# Side-chain replacements in a minibinder for a BspA family protein

The target was a BspA family leucine-rich repeat surface protein from Flavobacteriaceae.

Target sequence: MLRFMVEQGADVTTVCTSKVTNMEDLFFNTEFNQDISSWDVSNVTNMQTLFLASLFDQDISAWDITNVTNMGSMFTASPFNQDISAWDVSHVEDMNQMFSFTQFNQDISTWDVSNVTNMFGMFSFSTFDQNIEDWDVSSVRDMYGMFSNSKFNQDISDWDTGNVYNMDEMFRDSQFNQDISSWNVNNVTQCELFSDNTPNWTLPKPNFTNCDPN

Starting binder sequence: MDKEHLLKNFKEEVAKRAANATPEQRAKIEEKLKEAEEAVEDEEMTDDEHLDFLIDAFAEIMRILGFNR

Folding the sequences together gives this model.
């Protein structure tokens, strides 16, 4: 019944959500921007596309998201920019496109992303530029377009990229300029246009041996 | 970021997402693309302002598509 209330534009701020396990696409393509800080989301496992193309920008920092495993496209194309540094994302496996086409720029340096395998397009077309050097990305397999068309330019030279297979377009048309020649890219088999059109990038790049980065 | 290249990449992303758009949806998207073209051609806009404008335009285009229909 929650989905019907949302479709009708009803006030859902006091709805009991404690039994909800799947919030996929709940506010997708809506003008929703109600204060839902009081929602009990502790049983939710899937938040894929939850605020995709919405107008949502309310404080949800108090949400208990410890059971969430999928945050793919959760904030894509939304104005969301609230402080979520305190979120326990340690069980999340999928963050593909999570902040694509956003102006999100909050400090998420403390996030435990060690179980994430998919960062496909996570910050493509974004203004995100916060320090994420200490992220443990050692489980990530897909970094396609992760910073394409973005202004991201923080030091990520310490990232363990050894499990990544796809870096196609990762920095295409970005403002990136860091020395990441230390990256282990031995397993990367897709790296087309890795740094295409990056006129600011003068520092050393990874030495790809299993794909052509041009 | 070269504004012409940024606009080109933006159009490519829109085309990927709009692959199955109806003629009516496509007409609305073309209108938004023209607005984006006019804004990007504004010589007084900075590269950061161009990116911001395209981010907002993309959100509107996704709403036209009704991504989860």
């Amino acid at each position: 019944m929650l989905r019907f209330m949302v479709e009708q534009g009803a006030d859902v701020t006091t709805v009991c959500t404690s039994k909800v396990t799947n919030m996929e696409d709940l506010f997708f393509n809506t003008e929703f921007n109600q204060d839902i800080s009081s929602w009990d989301v502790s049983n939710v496992t899937n938040m894929q596309t939850l605020f995709l193309a919405s107008l949502f920008d309310q404080d949800i920092s108090a949400w208990d998201i410890t059971n969430v495993t999928n945050m793919g496209s959760m904030f894509t194309a939304s104005p969301f920019n609230q402080d979520i540094s305190a979120w326990d994302v340690s069980h999340v496996e999928d963050m593909n496109q999570m902040f694509s086409f956003t102006q999100f720029n909050q400090d998420i340096s403390t996030w435990d992303v060690s179980n994430v395998t998919n960062m496909f397009g996570m910050f493509s077309f974004s203004t995100f530029d916060q320090n994420i050097e200490d992220w443990d990305v050692s489980s990530v397999r897909d970094m396609y377009g992760m910073f394409s068309n973005s202004k991201f330019n923080q030091d990520i030279s310490d990232w363990d990229t050894g499990n990544v297979y796809n870096m196609d377009e990762m920095f295409r048309d970005s403002q990136f300029n860091q020395d990441i020649s230390s990256w282990n890219v031995n397993n990367v088999t897709q790296c087309e246009l890795f740094s295409d059109n990056t006129p600011n990038w003068t520092l050393p790049k990874p030495n790809f041996t299993n794909c052509d980065p041009n | 970021m070269d504004k012409e290249h940024l606009l080109k990449n933006f159009k490519e992303e829109v085309a990927k997402r709009a692959a199955n758009a109806t003629p009516e949806q496509r007409a609305k998207i073309e209108e938004k693309l023209k607005e984006a073209e006019e804004a990007v051609e504004d010589e007084e806009m900075t590269d950061d302002e161009h990116l911001d404008f395209l981010i907002d335009a993309f959100a509107e285009i996704m709403r036209i598509l009704g991504f989860n229909r």

All structures and binding effects described here were inferred by computation, not observed.

## Helix 1 and the C-terminal loop

The first variant was H5R/H50F. Binder H5, in helix 1, hydrogen-bonded to target N197, while H50, in helix 3, had no steady target contact. In the predictions, the pair appeared to improve binding greatly, and it became the template for subsequent variants. R5 stayed against N197 and formed salt bridges with target D173 and D196. These probably outweighed the nearby positive charge of target R172, although F50 may have contributed indirectly.

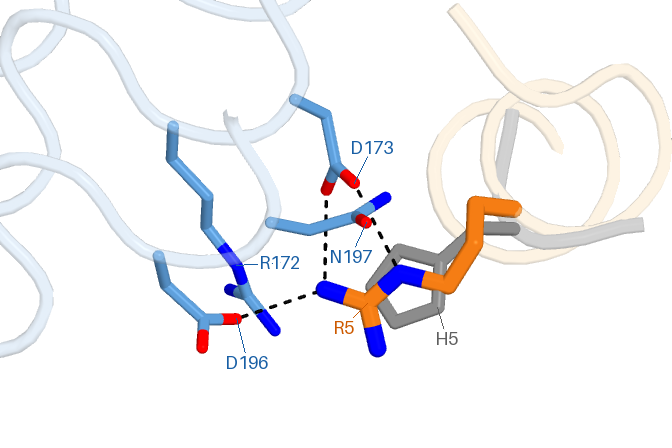
H5R near target R172, D173, D196 and N197, with the old side chain gray, the new one orange and target residues blue. Dashes in these pictures mark polar contacts in a single prediction; some don't hold up in repeat predictions, and the text doesn't count them.

R5Q/L54D altered that salt-bridging arginine and a helix 3 leucine that grazed target F125. Predicted binding dropped sharply. No reliable pose emerged, but lost charge pairing and a carboxylate in a formerly hydrophobic position were both plausible causes.

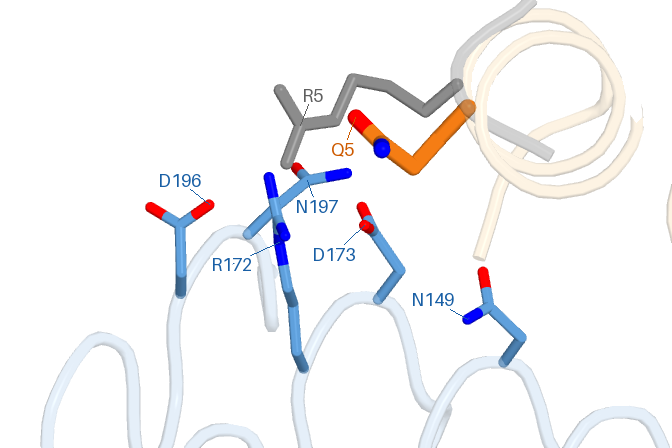
R5Q, laid onto the template's pose, near target R172, D173, D196 and N197.

In L6Y/F67L, the original L6 lay against target N149, and F67, in the C-terminal loop, against target F28. With both applied, modelled binding went down steeply. Y6 added a hydrogen bond to the backbone of target D173, and binder R69 gained a salt bridge with target D25, but L67 held no steady contact. Losing the aromatic pairing with F28 may have outweighed those gains.

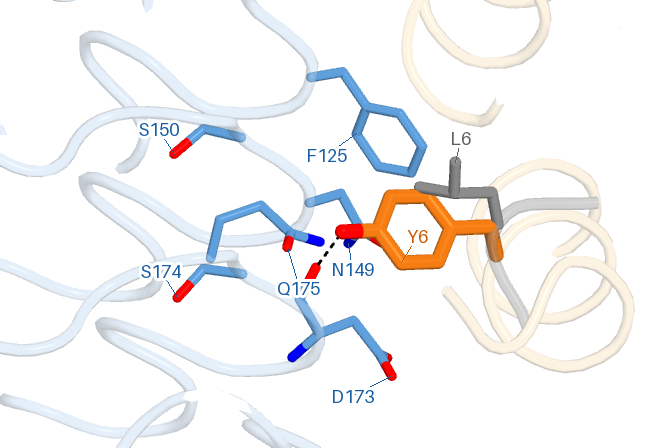
L6Y near target F125, N149 and D173.

D2T/N9D/D56E changed N9, which touched target F125 and hydrogen-bonded to target N149 and D173, along with D2 and D56, which only brushed target N197 and Q103, respectively. Relative to the template, this made a better predicted binder, and all three replacements were carried forward. D9 kept the F125 contact and the N149 bond and formed a salt bridge with target R172, apparently offsetting repulsion from D173. T2 and E56 made little or no contact, so D9 was the likeliest contributor, though it was not tested alone.

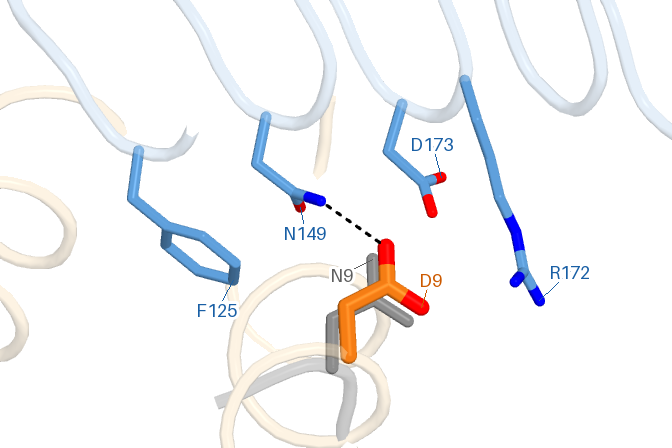
N9D near target F125, N149, R172 and D173.

## Helix 3 and the chain ends

Before D48M/F67L/R69A, binder D48 touched target K151 and hydrogen-bonded to Q175, F67 rested on target D25 and F28, and R69 paired with D25. Once the binder acquired these replacements, the complex was predicted to be much less stable. M48 retained only K151, L67 merely skimmed target N29, and A69 had no steady partner, suggesting a weaker hold at both ends of the interface.

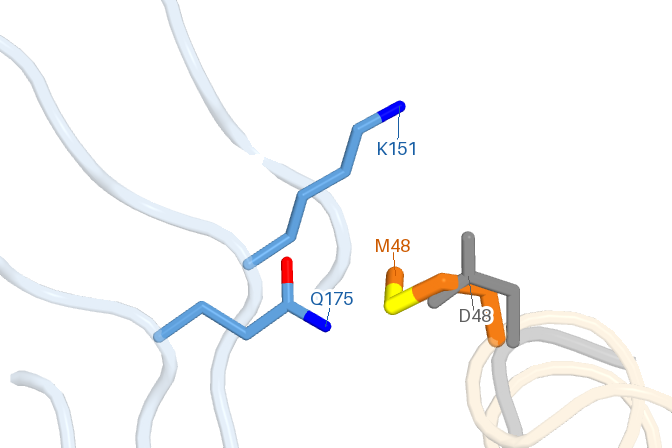
D48M near target K151 and Q175.

D52E/I55F enlarged two residues in the middle of helix 3: D52, which hydrogen-bonded to target Q103, and I55, which nestled among target F101, T102, Q103 and F125. For predicted binding, the pair was strongly detrimental. E52 scarcely reached Q103, F55 lost F125, and binder F58 lost target A77. The bulkier side chains probably disturbed a close fit.

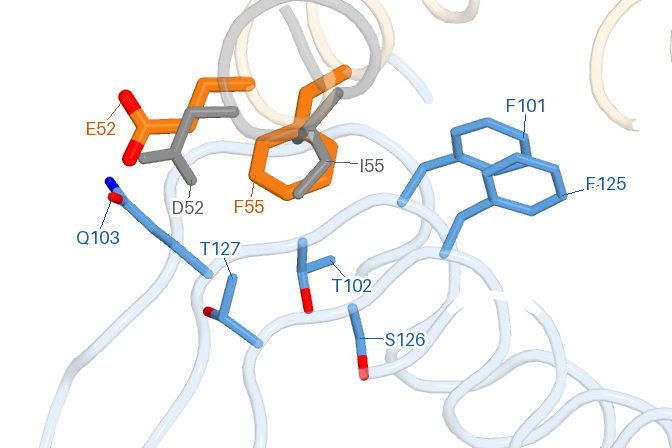
D52E/I55F near target F101, T102, Q103 and F125.

L51F/L54F replaced L51, which contacted target F125 and K151, and L54, which lightly touched target F101 and F125. The pair appeared to impair modelled binding severely. The pose shifted, with F51 lying against target N149, S150 and K151 and binder R5 no longer resting on target D173. The rings may have been too large for the original seating on F125.

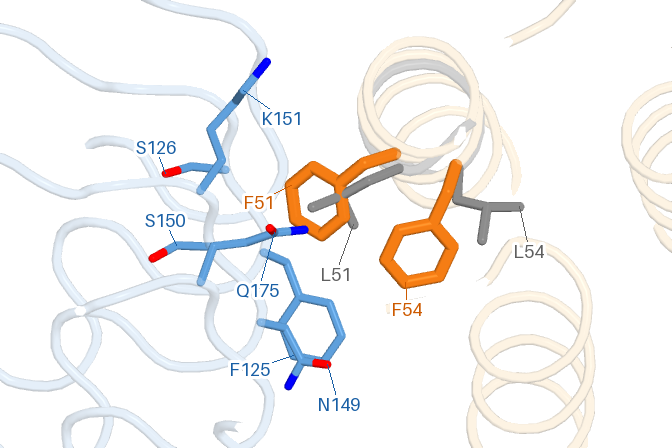
L51F/L54F, with the old binder laid onto the new pose, near target F125, N149, S150 and K151.

E13I/D52Q/F58I involved E13, which lay against target F101, D52, the partner of target Q103, and F58, which touched target A77 and F101. Given these replacements, computed binding fell far below the template's. The binder could not be placed with confidence, so no contacts were available to explain the result.

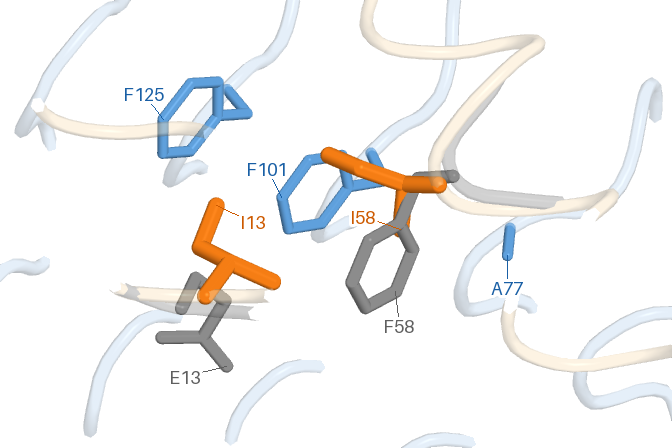
E13I/F58I, laid onto the template's pose, near target A77, F101 and F125.

M1L/R69H changed both termini, where M1 touched target Q175 and R69 formed a salt bridge with target D25. When it was applied, predicted binding went down. Neither new residue held a steady contact, and hydrogen bonds gained between binder R63 and the backbone of target A53 and S54 seemingly did not compensate.

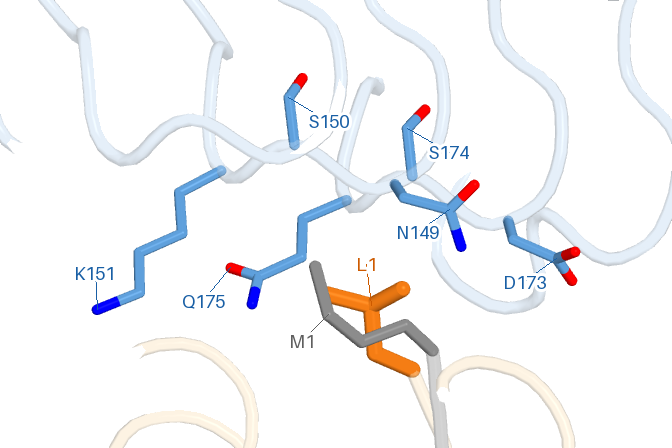
M1L near target D173, S174 and Q175.

## Around target F101 and F125

D9N/F10R/F50H reverted D9, the partner of target R172, and the noncontacting F50, and also replaced F10, which sat against target F101 and F125. Compared with the template, the variant was a far poorer predicted binder. Its pose was uncertain. A charge facing the aromatic patch was a plausible cause, but its effect could not be separated from the reversions.

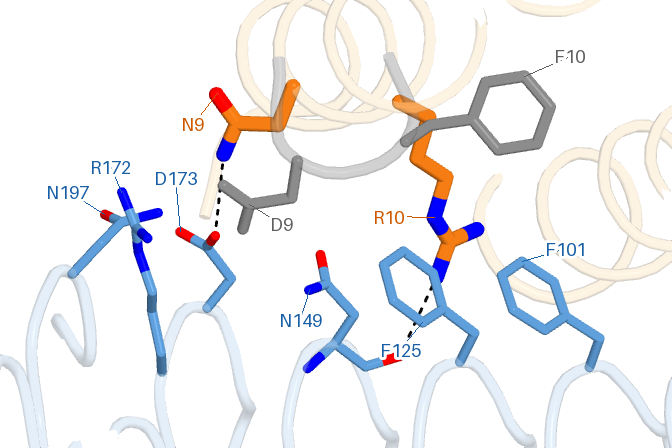
D9N/F10R near target F101, F125, N149 and R172.

F10L/E13K changed the same phenylalanine and E13, its neighbor on target F101. With these replacements, the complex was expected to be much less stable. Both L10 and K13 touched target F101 and F125, so the contacts alone did not explain the loss; reduced aromatic surface or the charge reversal may have mattered.

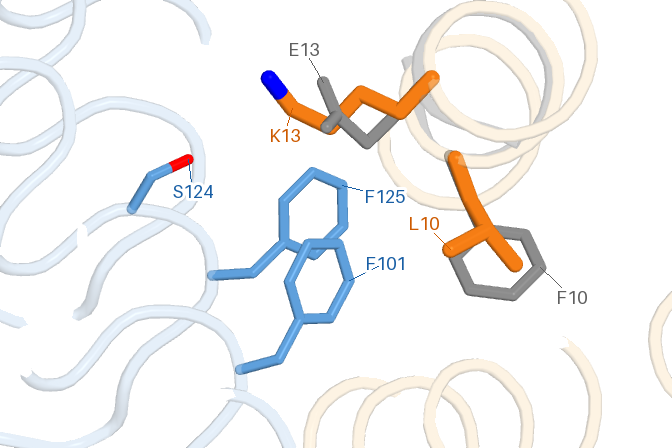
F10L/E13K near target F101, S124 and F125.

D52Y/A59S/R63P ran along helix 3, where D52 bonded to target Q103, A59 touched target A77, and R63 made a backbone hydrogen bond to target N29. For modelled binding, the combination was highly detrimental. Y52 lay against target Q103 and T127, S59 against A77, and P63 against target N29 and A53, but the hydrogen bonds were gone. Their loss, or helix strain from proline, could account for the decline.

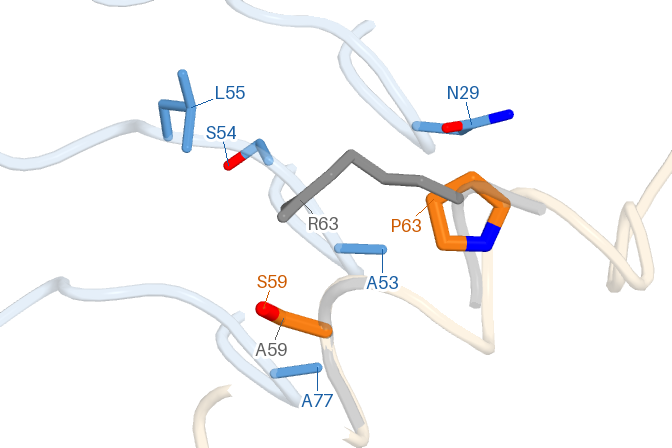
A59S/R63P near target N29, A53 and A77.

D9N/I55P/G66E altered the aspartate paired with target R172, the central isoleucine facing target F101 and F125, and a loop glycine that grazed target F28 and N29. It appeared to impair predicted binding. N9 traded the salt bridge for a hydrogen bond to target D173, P55 kept only target F101 and T102, and E66 remained marginal. Binder F10 also lost F125, so poorer coverage of that ring probably contributed.

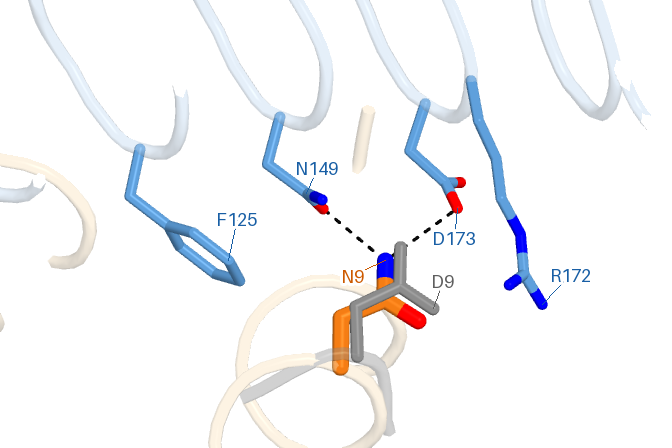
D9N near target F125, N149, R172 and D173.

D9N/F10L/E13N changed the stretch of helix 1 that spanned target R172, F125 and F101. Computed binding dropped markedly. N9 again bonded to target N149 and D173, while L10 and N13 touched only F101. Neither N9 nor binder E12 formed a salt bridge with R172, suggesting combined electrostatic and hydrophobic losses.

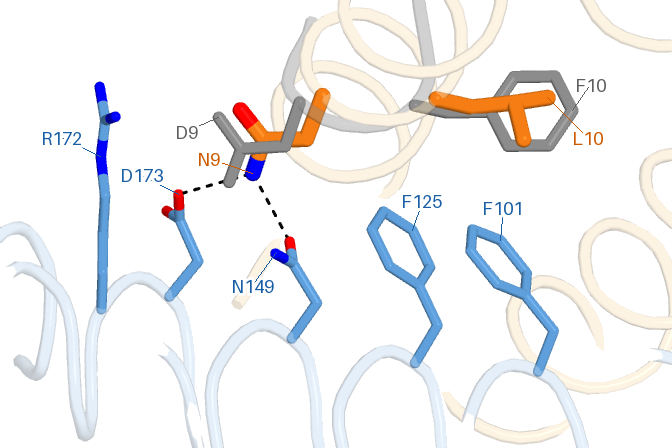
D9N/F10L near target F101, F125, R172 and D173.

## The interface rim and adjoining helices

In R63S/G66Y, the original R63 bonded to target N29, and G66 only skirted target F28 and N29. With the pair applied, expected binding went down. Y66 contacted both and made a backbone hydrogen bond to N29, but S63 hardly reached N29 and binder F67 lost F28. The tyrosine seemed to displace existing contacts more than add to them.

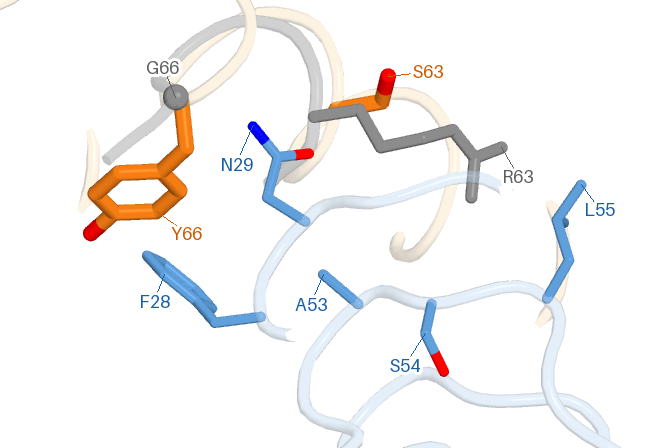
R63S/G66Y near target F28, N29 and A53.

R5E/M62A/R69P replaced R5, paired with target D173 and D196, M62, resting on target L52, and R69, paired with target D25. Relative to the template, it gave a much poorer predicted binder. E5 only brushed target N197, A62 had no steady contact, and P69 touched target T49 instead of D25. Repulsion between E5 and the acidic patch probably compounded the other losses.

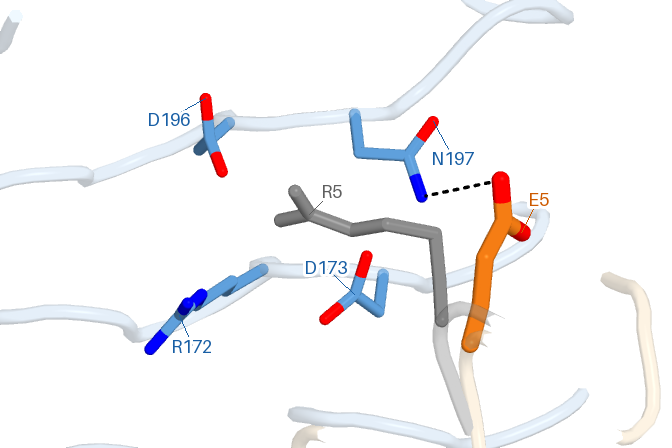
R5E near target R172, D173, D196 and N197.

D9H/D52Y/A59G changed D9, bonded to target N149 and R172, D52, bonded to target Q103, and A59, seated on target A77. Once the binder acquired these replacements, the modelled complex was far less stable. It adopted a different pose, with H9 beside target F28, N29 and A53, Y52 against target F120, G121 and Y144, and G59 without steady contact. The polar bonds of the two aspartates may have helped set the original orientation.

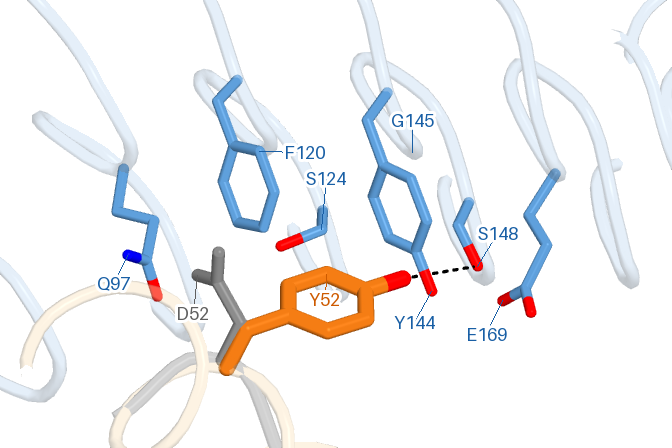
D52Y, with the old binder laid onto the new pose, near target Q97, F120, Y144 and S148.

## The interface as a whole

The best design was the fourth variant, which carried D2T/H5R/N9D/H50F/D56E relative to the start. It was predicted to bind far better than the starting binder, with a confidently modelled interface.

Final binder sequence: MTKERLLKDFKEEVAKRAANATPEQRAKIEEKLKEAEEAVEDEEMTDDEFLDFLIEAFAEIMRILGFNR

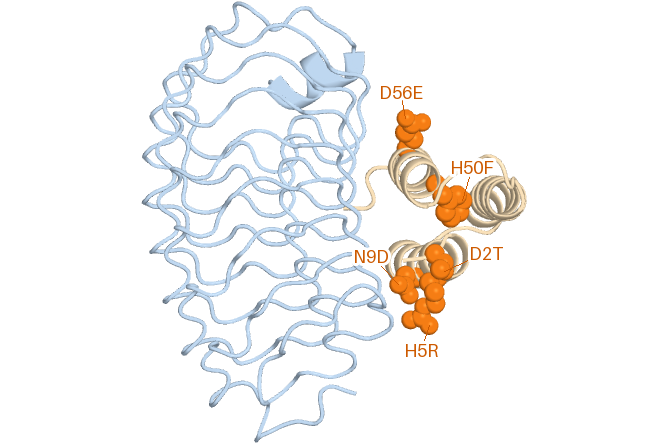
The final complex, with the target pale blue, the binder pale orange and side chains differing from the start as orange spheres.

Because every variant combined replacements, preferences at single positions remained inferences. On helix 1, the predictions favored complementary charges: arginine at binder position 5 for target D173 and D196, and aspartate at position 9 for target R172. At the center, they favored a closely fitted hydrophobic surface over target F101 and F125, formed by the binder's aromatic F10 and F58 and aliphatic L51 and I55, with the short D52 bonding to target Q103. At the edges, they favored keeping binder M1 and D48 near target Q175, and binder R63, F67 and R69 against target N29, F28 and D25, respectively.

The predictions disfavored variants with larger side chains at binder positions 51, 52 or 55, nonaromatic residues at 10, 58 or 67, proline in helix 3, or loss of the salt bridges at 5, 9 or 69.